# Mutations in a minibinder against a DUF4183 protein

The target is a bacterial DUF4183 domain-containing protein.

Target sequence: MAFTTYLADALVNEIFGAVNFTPPTTIYIGLSSTLPTVAGGNITEPAIGTNGYARASVANNTTNFPTTSSNNKSNGVAINFPTSTGSWLAAAQLGYLFFSDTATGGNILGFAALNNPQVVASSGATLSFAAGSLTITIN

Starting binder sequence: SNAPDEANPDDPNYVWITISLPDALKARLRKEVRRRLRKKPDISRANMREVFDEVLAEQKGMTEEEYVHLMIILILIVLKVGKEVEEEQKLRNQ

None of these binders has been made or tested; their structures and binding effects are all computed.

## Ala7→Gly

Ala7, in a binder loop, only grazes the target's Asn115. Does Ala7→Gly enhance binding? No, predicted binding is essentially unaltered, and the start remains the best design so far. Glycine finds no lasting contact, which suggests the methyl group contributes little.

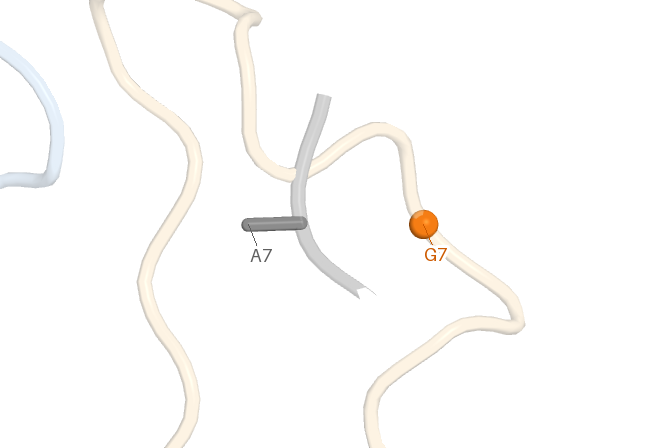
Ala7→Gly with the old binder overlaid, the old side chain gray and the new residue orange; target residues, blue in close-ups, are too distant to appear. The close-ups each come from a single predicted structure, whose polar contacts are dashed; only those that persist from model to model count as bonds in the text.

## Arg45→Lys

Arg45, in the binder's second helix, hydrogen-bonds to the backbone of target Ile15. Is binding worse or better with Arg45→Lys? Neither; the prediction is about the same, and arginine stays. Lysine merely brushes target Glu14, Ile15 and Phe16, so that bond seems dispensable.

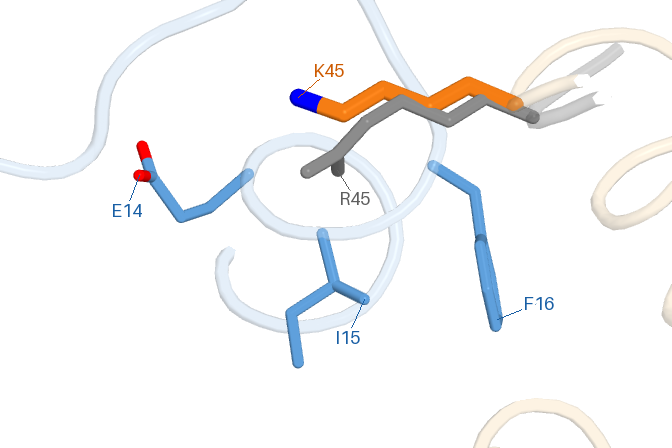
Arg45→Lys beside target Glu14, Ile15 and Phe16.

## Tyr14→Met, Ile17→Thr and Val78→Gly

The binder's loop residue Tyr14 meets target Asn115 and Ser133. Its strand residue Ile17 lies against target Phe99, Ala112 and Ile136, and its third-helix Val78 against target Phe16. Do Tyr14→Met, Ile17→Thr and Val78→Gly damage the interface? Yes, predicted binding suffers greatly, and all are discarded.

Methionine shifts to target Phe129, giving up the backbone bonds to Asn115. Threonine retains only backbone bonding to target Thr135, and glycine loses contact. Reduced hydrophobic burial is a plausible cause, though no single mutation can be blamed.

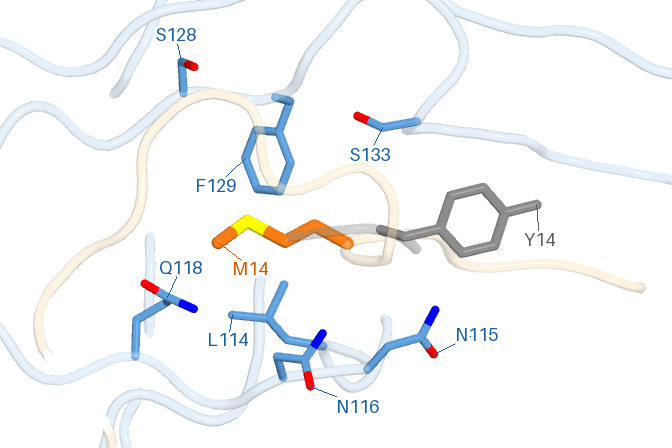
Tyr14→Met near target Asn115, Phe129 and Ser133.

## Ile75→His

Ile75, in the binder's third helix, nestles among target Leu11, Val12, Ile15 and Phe16. Is Ile75→His tolerated without loss of affinity? No, much predicted affinity is lost, so isoleucine stays. Histidine keeps these neighbors except Leu11, but its flat, polar ring probably suits such a greasy patch poorly.

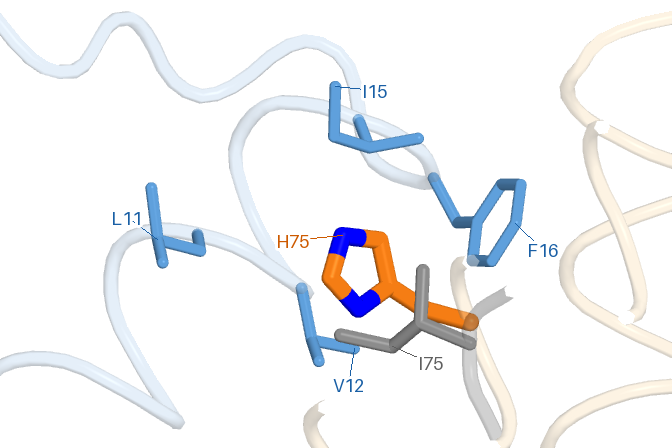
Ile75→His among target Leu11, Val12, Ile15 and Phe16.

## Arg49→Pro

Arg49, in the binder's second helix, lies across target Val12 and Phe16 and hydrogen-bonds to Asn13. Does Arg49→Pro enhance binding? No, it reduces predicted binding and is dropped. Proline reaches only Phe16, and binder Arg45 loses its bond to target Ile15. The missing contacts likely matter, and proline may also strain the helix.

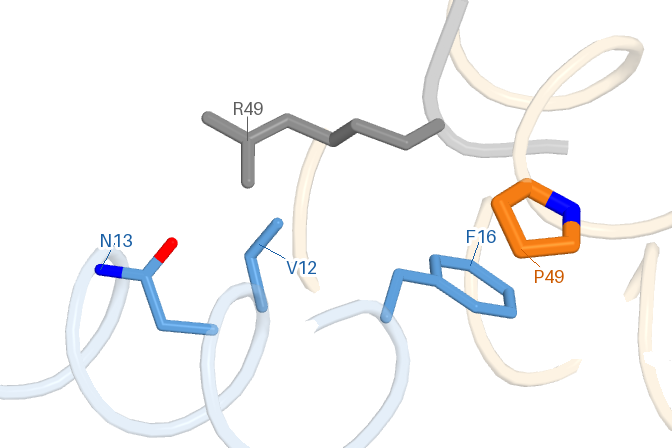
Arg49→Pro beside target Val12, Asn13 and Phe16.

## Ile72→Val

Ile72, in the binder's third helix, rests on target Phe3. Is binding worse or better with Ile72→Val? Better, as modelled, making this the best design so far.

Valine meets target Ile138, while binder Ile19 takes up the contact with Phe3 and binder Ala7 reaches target Gly132. Removing one carbon may let helix and strand settle more comfortably against the target.

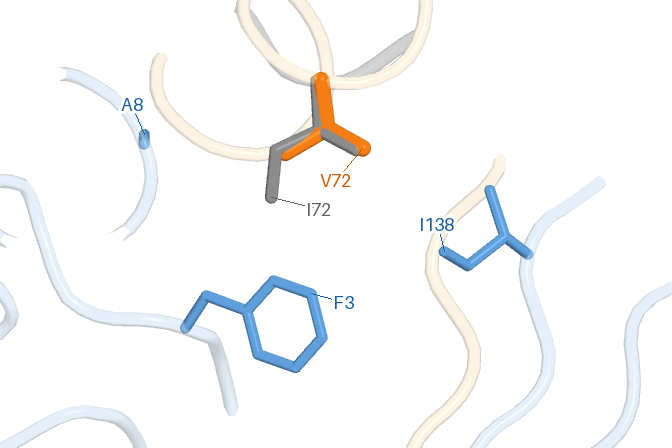
Ile72→Val with target Phe3, Ala8 and Ile138.

## Glu6→Gly

The binder's loop residue Glu6 skims target Ala131. Can you tell whether Glu6→Gly damages the interface? Binding is expected to hold, and the Val72 design remains the best so far. Glycine has no stable partner, and binder Ala7 and Pro12 let go of target Gly132 and Asn116, suggesting that these loop contacts are worth little.

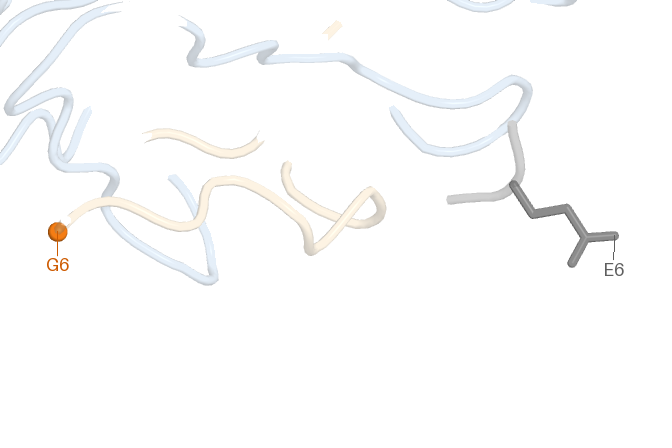
Glu6→Gly with the old binder overlaid and no target residue near enough to draw.

## Glu6→Phe, Ser20→Leu and Glu65→Trp

In the binder's loops, Glu6 and Ser20 lightly touch target Ala131 and Asn139, respectively. Its third-helix Glu65 bonds to the backbone of target Met1 and contacts Ala2. Are Glu6→Phe, Ser20→Leu and Glu65→Trp tolerated? No, predicted affinity falls steeply, and the set is rejected.

No reliable bound structure emerges, so contacts cannot explain the loss. Tryptophan cannot accept glutamate's hydrogen bond, but any of these larger side chains might be responsible.

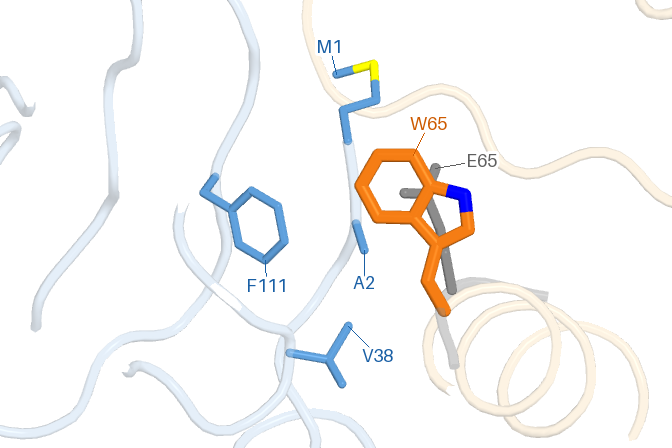
Glu65→Trp with target Met1, Ala2, Val38 and Phe111.

## Trp16→Arg

Trp16, on the binder's strand, leans on target Thr135. Does Trp16→Arg enhance binding? No, computed binding hardly changes, and tryptophan stays. Arginine only grazes target Thr135 and Thr137. Side chains alternate sides along a strand, so this one probably faces away from the hydrophobic surface that binder Val15 and Ile17 engage.

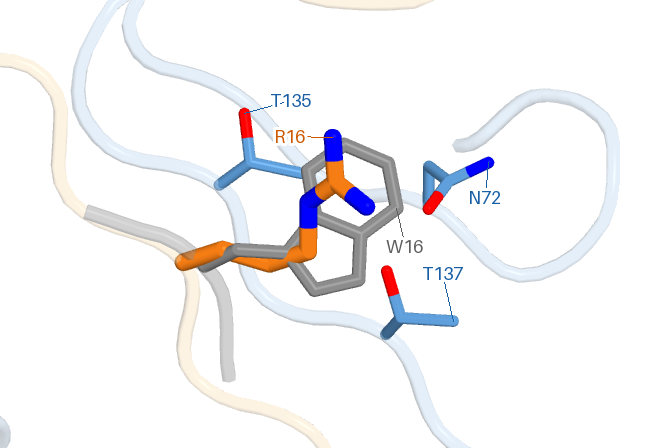
Trp16→Arg near target Asn72, Thr135 and Thr137.

## Arg49→Ile, Glu64→Asn and Ile75→Val

Binder Arg49 and Ile75 both engage the target helix around Val12 and Phe16, while Glu64, in the binder's third helix, touches target Val38. Is binding worse or better with Arg49→Ile, Glu64→Asn and Ile75→Val? Far worse, by prediction, and none is kept. The binder cannot be placed with confidence. Shorter side chains may cover the target helix less well, but this trial cannot separate their effects.

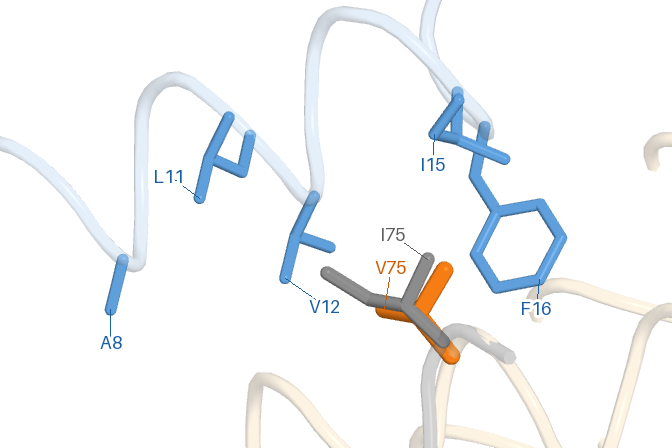
Ile75→Val with target Ala8, Leu11, Val12, Ile15 and Phe16.

## Leu79→Asp

Leu79, in the binder's third helix, covers target Ile15 and Phe16. Would you say that Leu79→Asp damages the interface? Yes, binding is predicted to suffer, so leucine stays. Aspartate keeps only a glancing contact with Phe16. A short, charged side chain prefers water and probably leaves this nonpolar surface poorly covered.

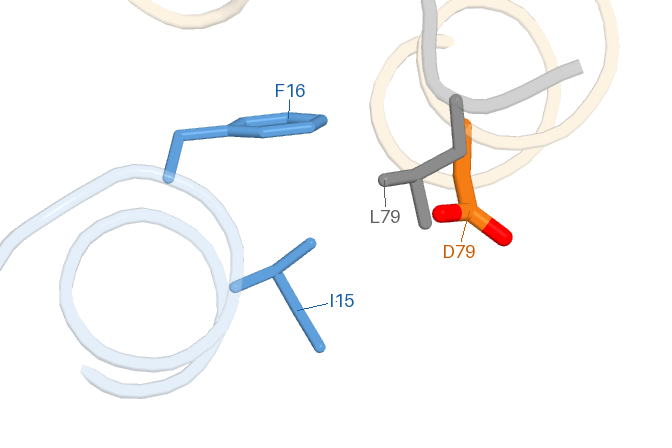
Leu79→Asp beside target Ile15 and Phe16.

## Asp5→Gly

The binder's loop residue Asp5 just reaches target Ala131. Is Asp5→Gly tolerated without loss of affinity? Yes, with predicted affinity about unchanged, though it is not carried forward. Glycine drifts toward target Pro66 and Ser74 through Gly76. Binder Asp11 and Tyr14 gain contacts as Ala7 and Pro12 lose theirs, consistent with an adaptable loop.

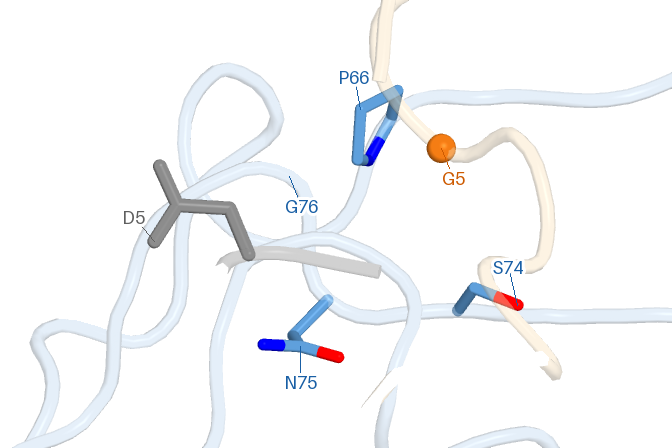
Asp5→Gly with the old binder overlaid, near target Pro66, Ser74, Asn75 and Gly76.

## Arg49→Ile

Binder Arg49 still spans target Val12, Asn13 and Phe16. Does Arg49→Ile alone enhance binding? No, it greatly reduces predicted binding, and arginine stays.

There is no trustworthy pose to inspect, but isoleucine lacks the reach and polar tip that probably make arginine useful here. This mutation could by itself account for the loss seen alongside Glu64→Asn and Ile75→Val, though that does not show those to be harmless.

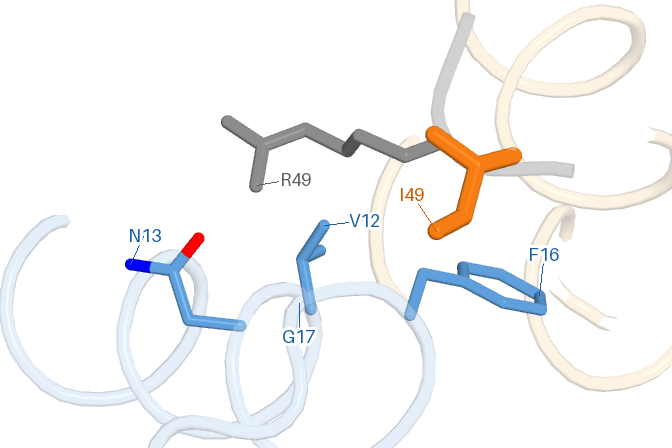
Arg49→Ile with target Val12, Asn13, Phe16 and Gly17.

## Glu6→Lys, Arg45→Glu and Glu65→Arg

Binder Glu6 brushes target Ala131, while binder Arg45 and Glu65 bond to the target backbone at Ile15 and Met1, respectively. Is binding worse or better with the charge reversals Glu6→Lys, Arg45→Glu and Glu65→Arg? Worse, as computed, and they are set aside.

Lys6 makes no lasting contact. Glu45 touches target Phe16 and bonds to the backbone of Gly17, while Arg65 stays against target Ala2 but loses the Met1 bond. A positive charge may be unwelcome near the target's amino terminus, although that effect is not isolated.

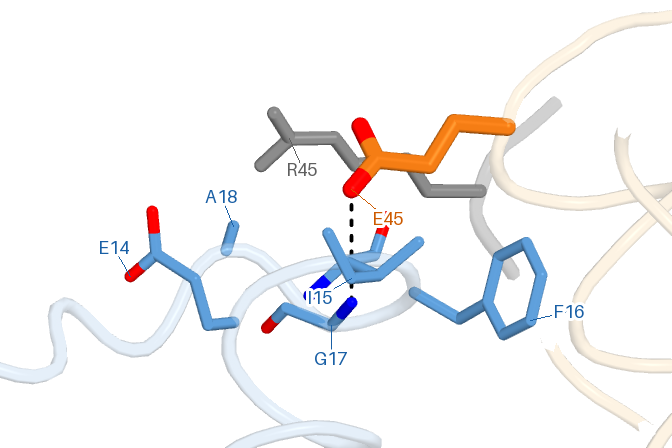
Arg45→Glu beside target Glu14 through Ala18.

## Thr18→Leu, Val68→Trp and Met71→Ile

Thr18, on the binder's strand, skims target Thr137 and Asn139. In the binder's third helix, Val68 fits against target Phe3, Thr5 and Val38, and Met71 against target Ala8 and Asp9. Do Thr18→Leu, Val68→Trp and Met71→Ile damage the interface? Yes, binding is expected to suffer badly, and all are dropped. The pose is too uncertain to read. Tryptophan may overfill valine's space, but the other mutations could contribute.

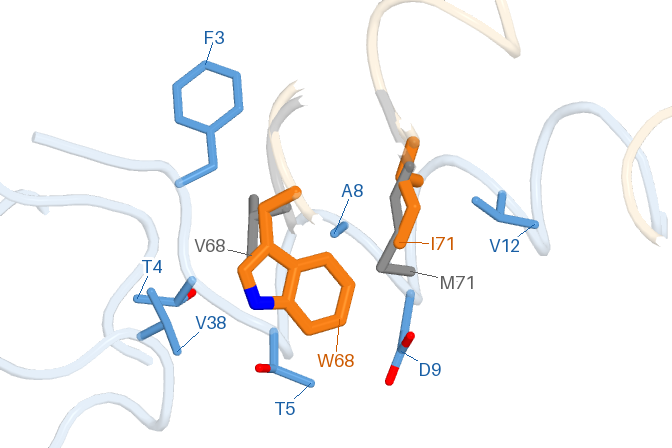
Val68→Trp and Met71→Ile near target Phe3, Thr5, Ala8, Asp9 and Val38.

## Phe52→Tyr

Phe52, in the binder's second helix, presses against target Val12 and Phe16. Is Phe52→Tyr tolerated without loss of affinity? Yes, and predicted affinity even improves, so Tyr52 joins Val72 in the best design so far.

Tyrosine keeps the same partners, and binder Met71 loses touch with target Asp9, so the contacts do not explain the gain. Perhaps the hydroxyl suits a partly exposed edge while the ring preserves the packing.

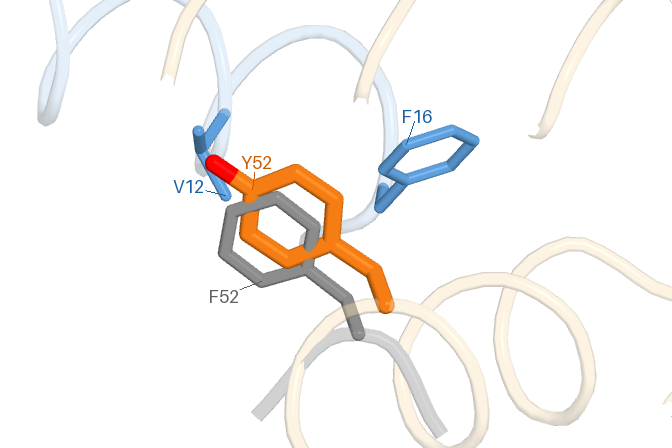
Phe52→Tyr against target Val12 and Phe16.

## Pro12→Val, Lys26→Arg and Arg49→Gln

The binder's loop residue Pro12 bonds backbone to backbone with target Asn116, and its first-helix Lys26 bonds to the backbone of target Asn139. Its Arg49 holds target Val12, Asn13 and Phe16. Do Pro12→Val, Lys26→Arg and Arg49→Gln enhance binding? No, they reduce modelled binding and are not kept.

Arg26 preserves lysine's bond, but valine loses proline's, and glutamine retains only target Phe16. The loss fits the other replacements of Arg49, without proving that position responsible.

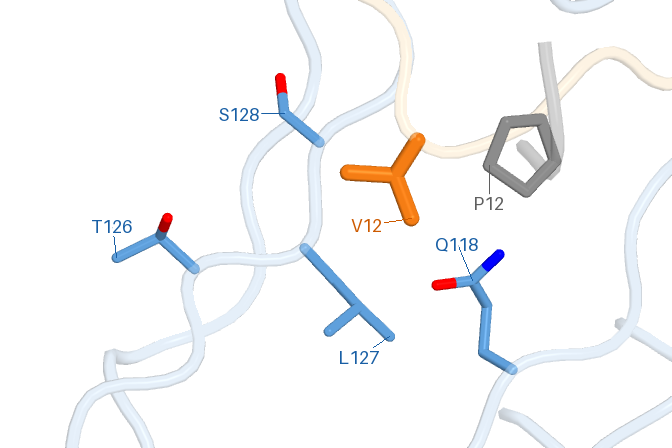
Pro12→Val with the old binder overlaid, near target Gln118, Thr126, Leu127 and Ser128.

## Glu6→Gly, Thr18→Val and Glu64→Asp

Binder Glu6 now has no regular partner, Thr18 grazes target Thr137, and Glu64 rests on target Val38. Is binding worse or better with Glu6→Gly, Thr18→Val and Glu64→Asp? Better, by prediction, and all three are carried forward.

Gly6 brushes target Ser74 and Gly132, Val18 brushes target Met1 and Thr137, and Asp64 stays on target Val38. Binder Asn8 gains hydrogen bonds to the target backbone at Ala131 and Gly132. Glycine may free the loop and valine may steady the strand, but neither can claim the credit; Glu6→Gly alone makes little difference in the earlier design.

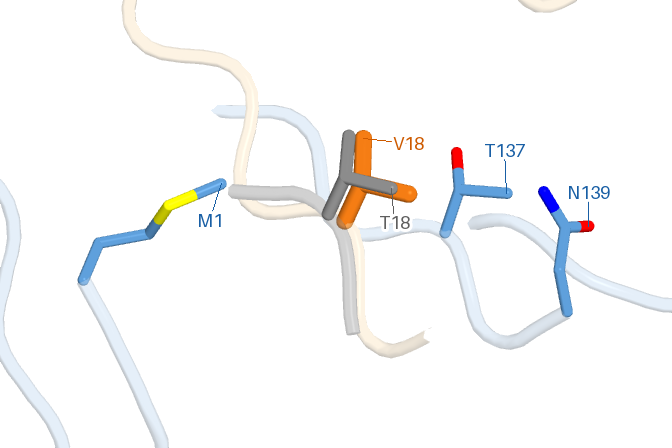
Thr18→Val near target Met1, Thr137 and Asn139.

## What the target wants from a binder

The best design overall carries Glu6→Gly, Thr18→Val, Phe52→Tyr, Glu64→Asp and Ile72→Val. It is predicted to bind far better than the start, with a confidently modelled interface.

Final binder sequence: SNAPDGANPDDPNYVWIVISLPDALKARLRKEVRRRLRKKPDISRANMREVYDEVLAEQKGMTDEEYVHLMVILILIVLKVGKEVEEEQKLRNQ

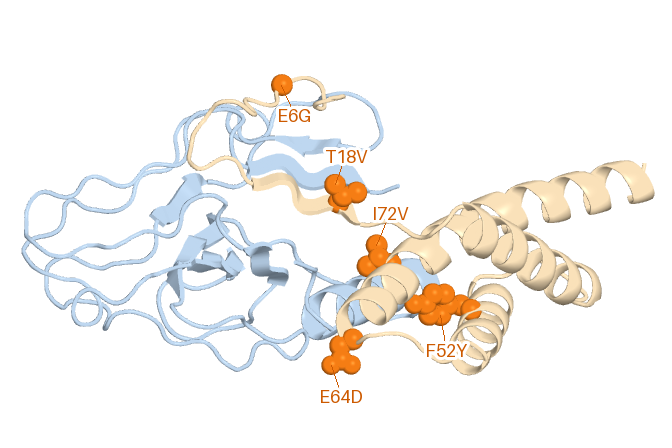
The final complex, with the target pale blue, the binder pale orange and side chains that differ from the start as orange spheres.

The predictions favor hydrophobic cover for the target helix at Val12, Ile15 and Phe16. The binder supplies it through aliphatic Ile75 and Leu79 and a ring at position 52, preferably tyrosine. At binder position 49 they favor arginine, which both packs and hydrogen-bonds to target Asn13.

They also favor a binder strand whose branched, nonpolar Val15, Ile17 and Ile19 pair with the target backbone from Ser133 to Asn139. Near target Phe3, compact valines suit binder positions 68 and 72, with Glu65 bonding to target Met1, although of these only position 72 is varied alone.

Binder positions 5, 6, 7 and 16 appear forgiving, and position 45 accepts lysine. The predictions argue against polar side chains at positions 75 and 79, against replacing Arg49 and, more tentatively, against added bulk or positive charge near the target's amino terminus.